# Design review: a minibinder for ATP-dependent Clp protease proteolytic subunit 1

The target is bacterial ATP-dependent Clp protease proteolytic subunit 1.

Target sequence: MPTPQKTIYINFFDGIDQTKVNKFIQFTVDAINQHNPTEIYYLISSNGGDVDSGFTLYNFLVSLQGKMTITMHNTGTIDSMANVIFLAGQKRYAAPNASFLYHGIVMNFNAGGYGRTILKEHLSRLDGMEKRMAETISKNSKLTKEELKKFFQQGEGKDVEFALSKDVIHEIKIPSIPQGAIHLAMSFV

Starting binder sequence: SNLDVTLSFTNEVDNEPAEKDDGDEVSPDDRFLVVEMFVPGGDPDDYMRAVINLRTGKMRRVVRGTGLTEREKAQMRAIAREFQDVVAERFVDQ

In silico complex, binder last:
Amino acid sequence: MPTPQKTIYINFFDGIDQTKVNKFIQFTVDAINQHNPTEIYYLISSNGGDVDSGFTLYNFLVSLQGKMTITMHNTGTIDSMANVIFLAGQKRYAAPNASFLYHGIVMNFNAGGYGRTILKEHLSRLDGMEKRMAETISKNSKLTKEELKKFFQQGEGKDVEFALSKDVIHEIKIPSIPQGAIHLAMSFV
Amino acid sequence: SNLDVTLSFTNEVDNEPAEKDDGDEVSPDDRFLVVEMFVPGGDPDDYMRAVINLRTGKMRRVVRGTGLTEREKAQMRAIAREFQDVVAERFVDQ
């Protein structure tokens, strides 16, 4: 007997750090256990945040793809590291007035005891973070690594027509949640 | 001496007057390491910005604001030179 389609809808509007990723994952696992869905439909907007926390969330979402459909719907803006997370969706949409922002990685540290080895580590870390983001976005879209490196340096905002042209999204549409659907919101207050 | 440092990449070149300019021949596809250096607890408008071309290793430094002392600028120049050397080792002539 085939498993009926069952979509749960989850709103997420927040930044990305270790605490919020842990809560995101726990919320998602709990919703899966409670509702046993065949699709999780995220209504998502995010200003981005910590790159390594963002990859943790990306890899978690990718790990679900073999078991269910992950749908991402940009309802506001998808900035910086959130662009990686968004591309974990197999189905990807944006509201007509949504946006995507590709801005660069900034690394802050205190140089109170600097040495050449420590400075090499910081530069290597910055370069590695940018490479991993560019590689992941280009693997999952028609954006090239070369385009993304330029966008990161300029802080490039892109509209939904650009996102559609680059296979970042598959359709421009306002989200439509069926009456009676399970609709949850992540709130980390 | 204790400095707060911000690292990022850019593809833009400022044309404001520099305190040091290596005389770089910039190409349209060039990328730069940006090193911004601040005194902890100081005025955020007072800082040094060093821009180092990843292809050539050449540096341009700008002092912003008027509140940095000569000692602070000397410390910032030392850090900028170390990053310039690190760029030369990692990126120039791969």
């Amino acid at each position: 007997m085939p498993t009926p389609q069952k979509t749960i809808y989850i709103n997420f509007f927040d930044g990305i750090d270790q605490t919020k990723v842990n809560k995101f994952i726990q919320f998602t696992v709990d919703a899966i256990n409670q509702h046993n869905p065949t699709e999780i439909y995220y209504l998502i907007s995010s200003n981005g945040g910590d790159v390594d926390s963002g990859f943790t969330l990306y890899n978690f979402l990718v790990s679900l793809q073999g078991k269910m459909t992950i749908t991402m719907h940009n309802t506001g803006t998808i900035d910086s590291m959130a662009n990686v997370i968004f591309l974990a969706g197999q189905k990807r949409y944006a509201a007509p007035n949504a946006s995507f922002l590709y801005h660069g990685i900034v690394m802050n540290f205190n140089a109170g005891g600097y040495g050449r080895t420590i400075l090499k580590e910081h530069l290597s870390r910055l370069d590695g973070m940018e490479k991993r983001m560019a590689e992941t976005i280009s693997k999952n879209s028609k954006l090239t690594k070369e385009e993304l490196k330029k966008f990161f340096q300029q802080g490039e905002g892109k509209d939904v027509e650009f996102a559609l042209s680059k296979d970042v999204i598959h359709e421009i549409k306002i989200p439509s949640i069926p009456q009676g659907a399970i609709h949850l919101a992540m709130s980390f207050v | 001496s204790n400095l707060d440092v911000t690292l990022s990449f850019t593809n833009e070149v400022d044309n404001e007057p520099a305190e040091k300019d290596d005389g770089d021949e910039v190409s349209p596809d060039d990328r730069f390491l940006v090193v911004e250096m601040f005194v902890p607890g100081g005025d955020p408008d007072d800082y040094m910005r060093a821009v180092i071309n990843l292809r050539t290793g050449k540096m341009r430094r700008v002092v912003r604001g008027t509140g940095l002392t000569e000692r602070e600028k000397a410390q910032m120049r030392a850090i900028a030179r170390e990053f310039q050397d690190v760029v030369a080792e990692r990126f120039v002539d791969q």

All structures and outcomes described here are computed predictions, and none has been verified by measurement.

## Candidate 1: F9W+E82V

The complex formed by the target and the binder bearing F9W+E82V is likely about as tight as with the starting design, which remains the baseline. On the binder's first strand, F9 lies against target L123, L126, D127 and E130. Tryptophan keeps these contacts and adds a hydrogen bond to E130. In the binder's helix, V82 trades a salt bridge with target R116 for nonpolar contact and still touches L119. Either both mutations are tolerated or their effects cancel.

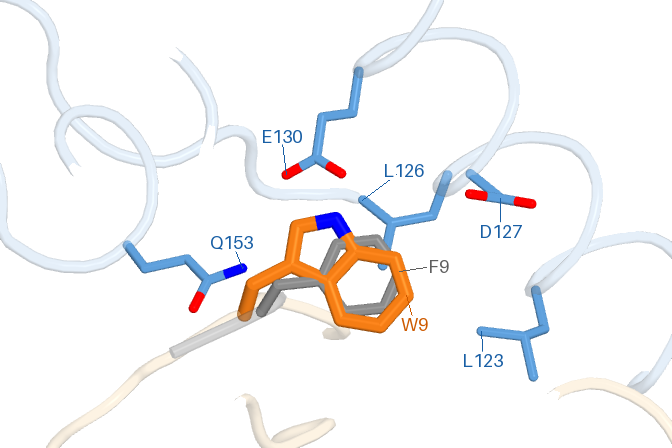
F9W beside target L123, L126, D127 and E130, with the old side chain gray, the new one orange and target residues blue. These views use one predicted model apiece and draw its polar contacts as dashes; some don't hold up in repeat predictions, and the text doesn't count them.

## Candidate 2: F9L+D85E

Against the baseline, F9L+D85E is predicted to leave the design a poorer binder. L9 reaches target L126 and E130 but loses L123 and D127. In the binder's helix, E85 preserves the salt bridge that D85 makes with target R116. Since that exchange is conservative, the smaller footprint at position 9 is the likelier cause.

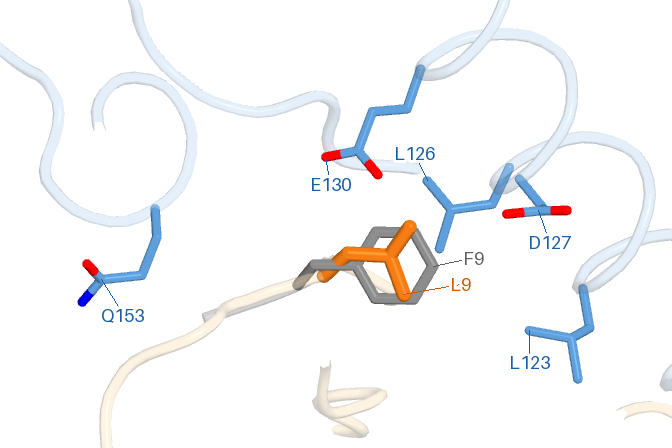
F9L with target L123, L126, D127 and E130.

## Candidate 3: F9Y+E89Y

Relative to the baseline, F9Y+E89Y is expected to make the design a far poorer binder of the target. Y9 hydrogen-bonds to target D127 but gives up L123 and E130. In the binder's helix, Y89 only grazes target K120, whereas E89 forms salt bridges with both R116 and K120. Binder F91 also loses its contacts with target L123 and D127. An awkwardly placed hydroxyl at position 9 and the missing charge at 89 may both contribute.

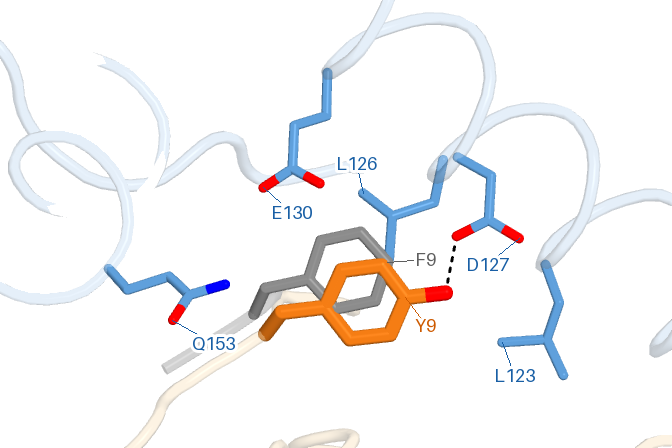
F9Y alongside target L123, L126, D127 and E130.

## Candidate 4: L33P+I79K

If L33P+I79K is introduced, the predicted verdict for binding is severe impairment. In the baseline, L33 on the binder's third strand rests on target L123, while I79 in the helix just brushes target A111. The mutant cannot be placed reliably on the target, so there are no new contacts to interpret. Proline lacks the backbone NH used in strand pairing and may disrupt the binder's sheet, although a cost from K79 cannot be excluded.

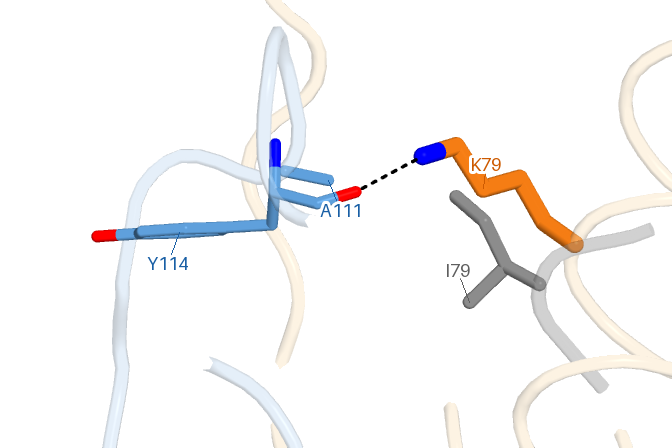
I79K with target A111 and Y114.

## Candidate 5: L3S+L7W

With L3S+L7W, the modelled hold of the binder on the target loosens greatly. In the baseline, L3 in the N-terminal loop hydrogen-bonds through its backbone to target N110 and A111. L7, on the first strand, pairs with the backbone of target M107 and sets its side chain against F109 and H122. No dependable arrangement emerges for the mutant complex. Tryptophan may be too bulky for position 7, but its effect is not separated from that of L3S.

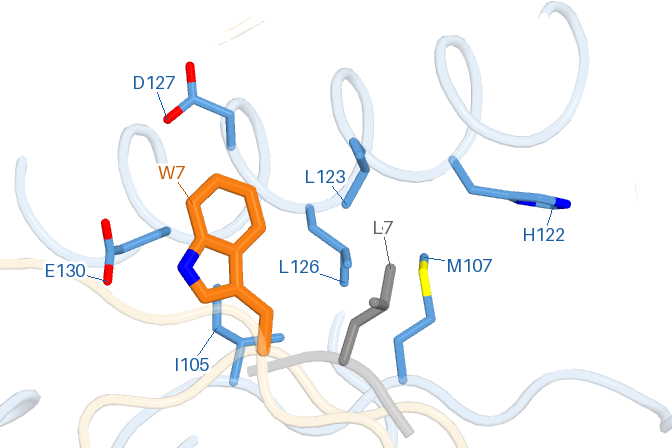
L7W among target M107, H122, L123 and L126.

## Candidate 6: V5H+F91N

Introduced into the baseline, V5H+F91N produces a predicted loss in binding. V5, on the first strand, both pairs with and leans on target F109, whereas H5 lies by target G113 and Y114. The strand slips in register, so that binder L7 pairs with target F109 and binder F9 with target M107. In the helix, N91 loses the contact that F91 has with target L123 and D127. Both hydrophobic side chains may help keep the binder aligned.

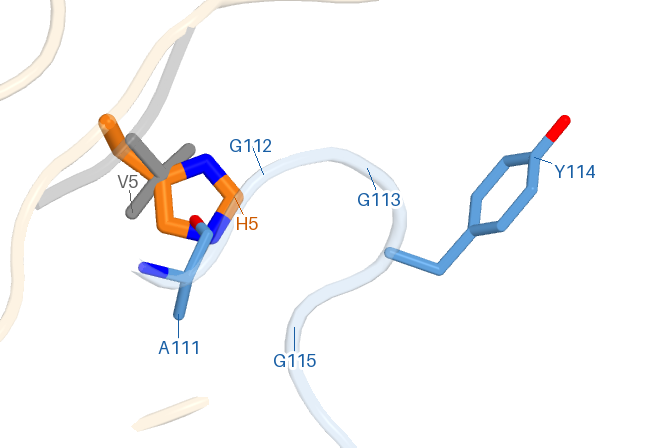
V5H near target G113 and Y114, with the old binder laid onto the new pose.

## Candidate 7: D85E+R90Q

With the binder bearing D85E+R90Q, the complex is likely about as tight as before, and the baseline stays. Both mutations sit in the binder's helix. E85 retains the salt bridge to target R116. Q90 merely skims target K120, giving up the arginine's packing against L123 and S124 and its salt bridge to D127. Those contacts may be dispensable, or their loss may be offset by E85 or by removing a positive charge near target K131.

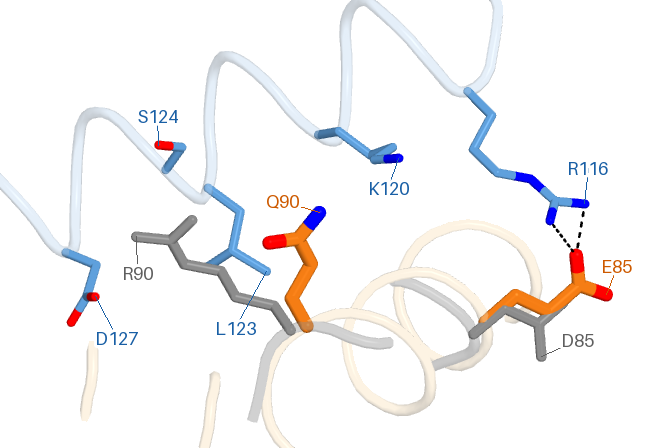
D85E+R90Q with target R116, K120, L123, S124 and D127.

## Candidate 8: E89Y+R90H

Against the baseline, E89Y+R90H is predicted to leave the binder weaker. Y89 makes no lasting contact, so the salt bridges to target R116 and K120 disappear. H90 touches target K120 in place of L123, S124 and D127. Because candidate 7 tolerates losing R90, suspicion falls on removing the acid that faces these basic target residues, though histidine may carry its own cost.

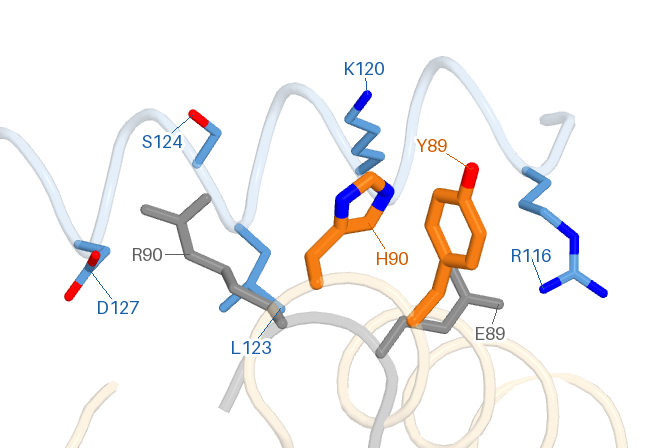
E89Y+R90H with target R116, K120, L123, S124 and D127.

## Candidate 9: D4N+F9I

Relative to the baseline, D4N+F9I makes the design a poorer predicted binder. On the first strand, N4 keeps the hydrogen bond to target N110, although neighboring binder L3 loses its own. I9 touches only target L126, leaving L123, D127 and E130. As with leucine, an aliphatic side chain seems unable to cover the stretch of target helix that phenylalanine spans.

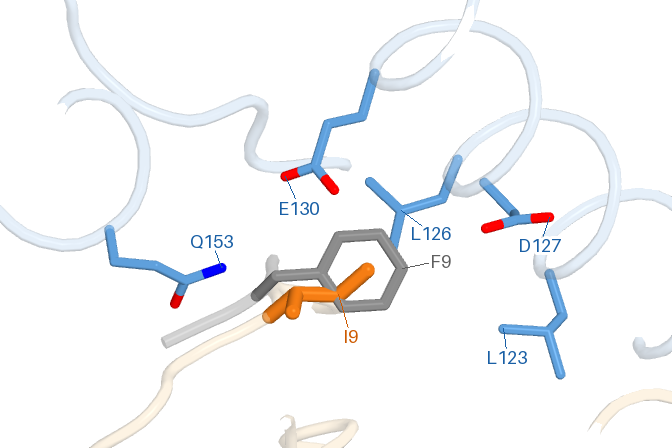
F9I beside target L123, L126, D127 and E130.

## Candidate 10: R31S+V86D

If R31S+V86D is introduced, the computed verdict for binding is improvement, and this candidate becomes the baseline. On the third strand, R31 forms a salt bridge with target E130 but also sits near the positive K149. Serine removes both interactions and hydrogen-bonds to target Q153. In the helix, D86 keeps valine's contact with target K120 and loses L123. Relief of repulsion at position 31 could explain the gain, as could added negative charge near target K120, although D86 shows no salt bridge.

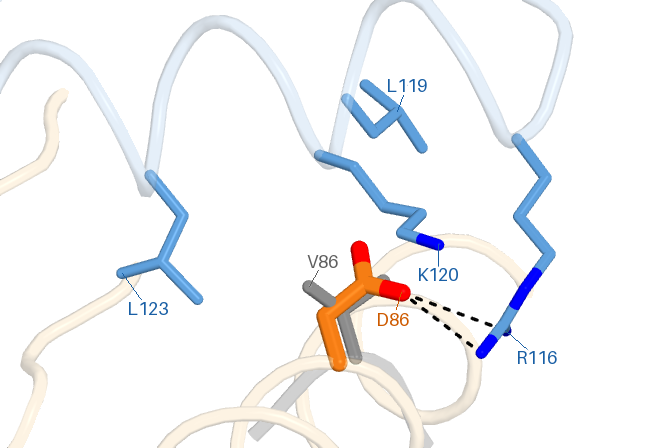
V86D with target R116, L119, K120 and L123.

## Candidate 11: S31E+E82I

With S31E+E82I, the binder's hold on the target is expected to loosen. E31 keeps the hydrogen bond to target Q153 and adds a salt bridge to K149. I82 still lies against target R116 and L119 but cannot pair charges with R116, and binder R90 loses its salt bridge to target D127. With new contacts also appearing elsewhere, the balance does not clearly explain the result. One possibility is that E31 is unfavorable near target E130, the former partner of binder R31.

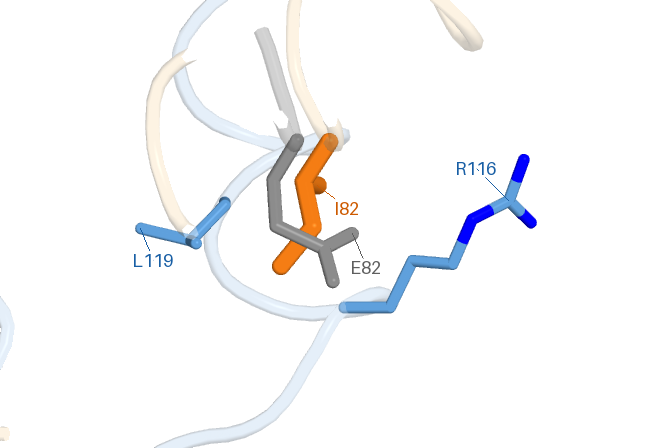
E82I with target R116 and L119.

## Candidate 12: L3V+S8Y+A88R

Introduced into the baseline, L3V+S8Y+A88R produces a predicted gain in binding, and all three mutations are carried forward. V3 keeps the backbone pairing with target A111 but loses the bond to N110. On the first strand, Y8 touches target V106 as serine does, perhaps over a larger surface. Helix position 88 has no persistent target contact before or after. Binder L7 now reaches target L126 and binder F83 reaches target L123, while F9 leaves target E130. No single mutation can be given the credit.

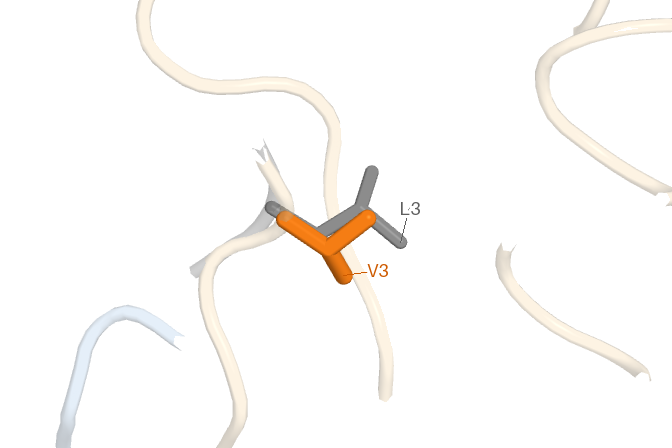
L3V, with no target residue close enough to be drawn.

## Candidate 13: E82I+D86L

The complex formed by the target and the binder bearing E82I+D86L is likely tighter than with the baseline, which this candidate replaces. D86 touches only target K120, whereas L86 spans R116, L119 and K120. One helical turn away, I82 gives up the salt bridge to target R116 but stays against R116 and L119. Binder S1 gains backbone hydrogen bonds to target G112 and G113, while E89 loses its bridge to target K120.

The new side chains plausibly form a hydrophobic ridge over target L119 and the aliphatic stems of its basic neighbors. E82I also appears in the weaker candidate 11, so the accompanying changes seem to matter.

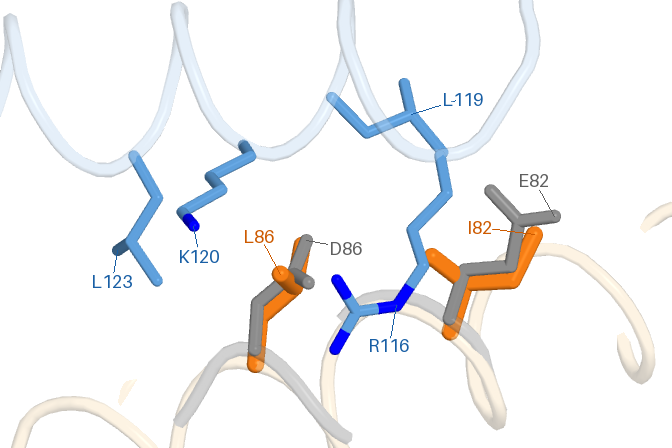
E82I+D86L with target R116, L119, K120 and L123.

## Candidate 14: F9N+L86Y

Against the baseline, F9N+L86Y is predicted to leave the design a much poorer binder. N9 hydrogen-bonds to target E130 but abandons the packing against L123, L126 and D127. Y86 keeps target K120 and exchanges R116 and L119 for L123, and binder F83 loses target F109. A polar contact probably cannot repay the nonpolar burial lost at these sites.

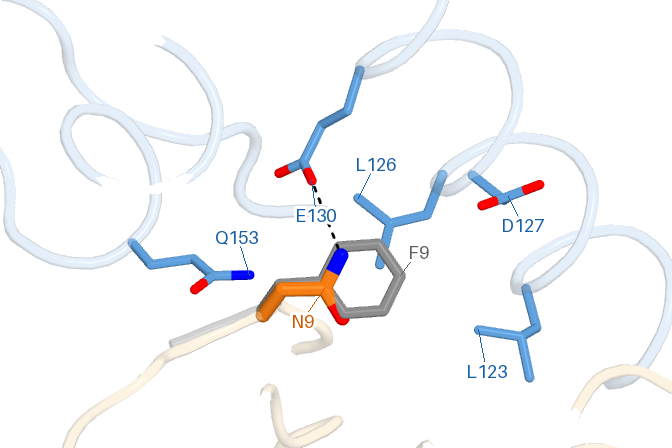
F9N beside target L123, L126, D127 and E130.

## Candidate 15: V3H+L7W

Relative to the baseline, V3H+L7W is computed to make the design a far weaker binder. H3 preserves the backbone pairing with target A111. W7 keeps leucine's contacts and adds packing against target M107 and L123. However, binder N2 and D4 lose their hydrogen bonds to target N110, and S1 loses its bond to target G112. The larger ring may disturb the binder's N-terminal segment, a reading consistent with candidate 5, though both candidates also alter position 3.

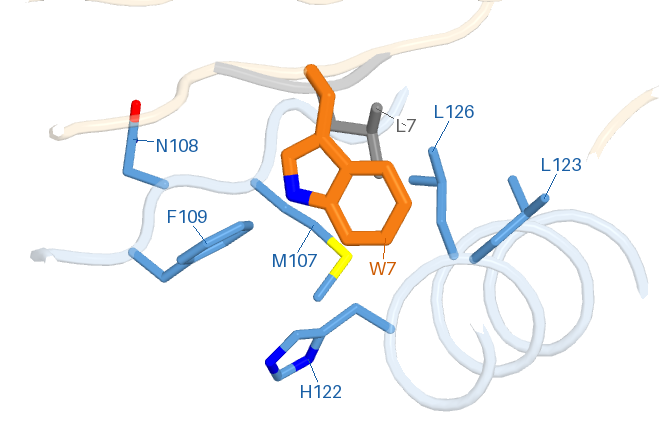
L7W among target M107, F109, H122, L123 and L126.

## Candidate 16: Y8V+L33K+L86Y

If Y8V+L33K+L86Y is introduced, the expected verdict for binding is heavy impairment. In the baseline, Y8 touches target V106, L33 touches target L123, and L86 covers target R116, L119 and K120. The mutant's placement is too uncertain for contacts to explain the loss. A lysine charge against target L123 is a plausible liability, and L86Y also features in candidate 14, but none of the mutations is isolated.

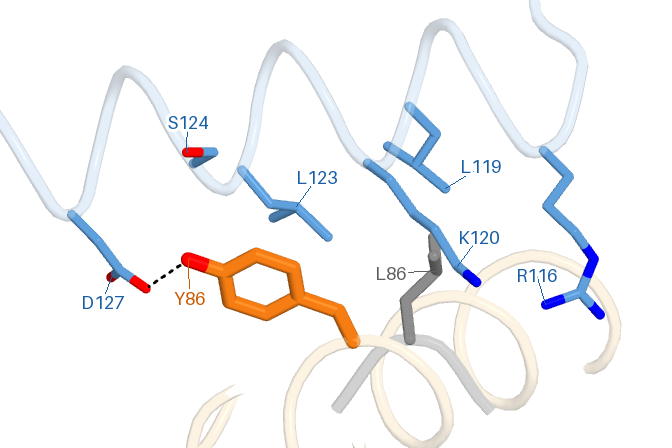
L86Y with target R116, L119, K120 and L123.

## Candidate 17: V3T+F9N+F91Y

With V3T+F9N+F91Y, the binder's predicted hold on the target loosens sharply. T3 loses the pairing with target A111, N9 moves from target L123, L126 and D127 to the fringe of Q154 and G155, and Y91 retains only faint contact with target L123 and D127. The binder shifts so that its V34 pairs with target M107. Losing the aromatic anchor at position 9 may permit this rearrangement, possibly helped by the other mutations.

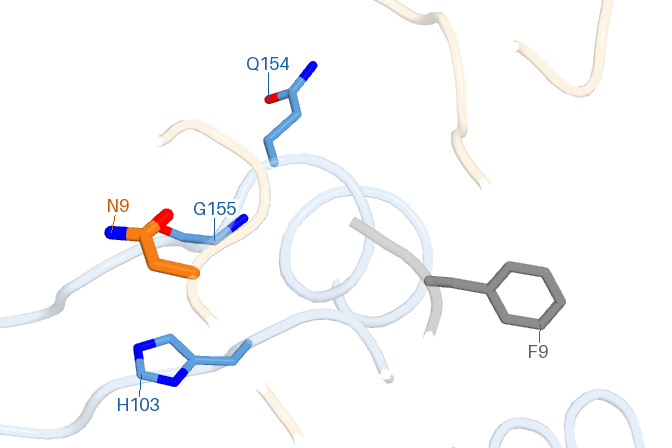
F9N near target H103, Q154 and G155, with the old binder laid onto the new pose.

## The best design and what the target favors

Candidate 13 ranks best overall and is predicted to bind far better than the starting design, from which it differs by L3V+S8Y+R31S+E82I+V86L+A88R.

Final binder sequence: SNVDVTLYFTNEVDNEPAEKDDGDEVSPDDSFLVVEMFVPGGDPDDYMRAVINLRTGKMRRVVRGTGLTEREKAQMRAIARIFQDLVRERFVDQ

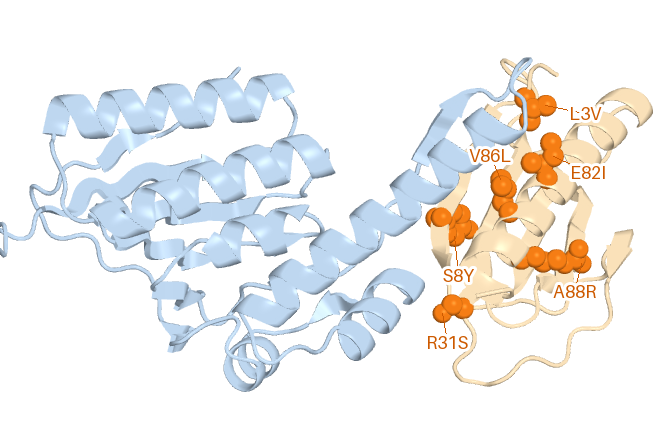
The whole final complex, with the target pale blue, the binder pale orange and side chains that differ from the start as orange spheres.

The predictions favor a binder whose N-terminal loop and first strand pair with the target backbone from M107 to G113. Binder V5 and L7 supply compact hydrophobic side chains against target F109, while the polar N2, D4 and T6 hydrogen-bond to target N110 or N108. Position 9 appears to need a broad hydrophobic ring over target L123 and L126: phenylalanine, or possibly tryptophan. Binder L33, F83 and F91 extend this nonpolar surface.

Along the binder's helix, the favored combination is I82 and L86 over target R116 and L119, with an acid at 89 to pair with R116. Position 90 seems more forgiving. At position 31, the best designs carry a small, neutral serine that hydrogen-bonds to target Q153.

The predictions disfavor candidates with leucine, isoleucine, asparagine or tyrosine at binder position 9, tryptophan at 7, proline or lysine at 33, tyrosine at 86 or 89, and more polar replacements at 5 and 91. Every candidate combines mutations, so these preferences for individual positions remain inferences.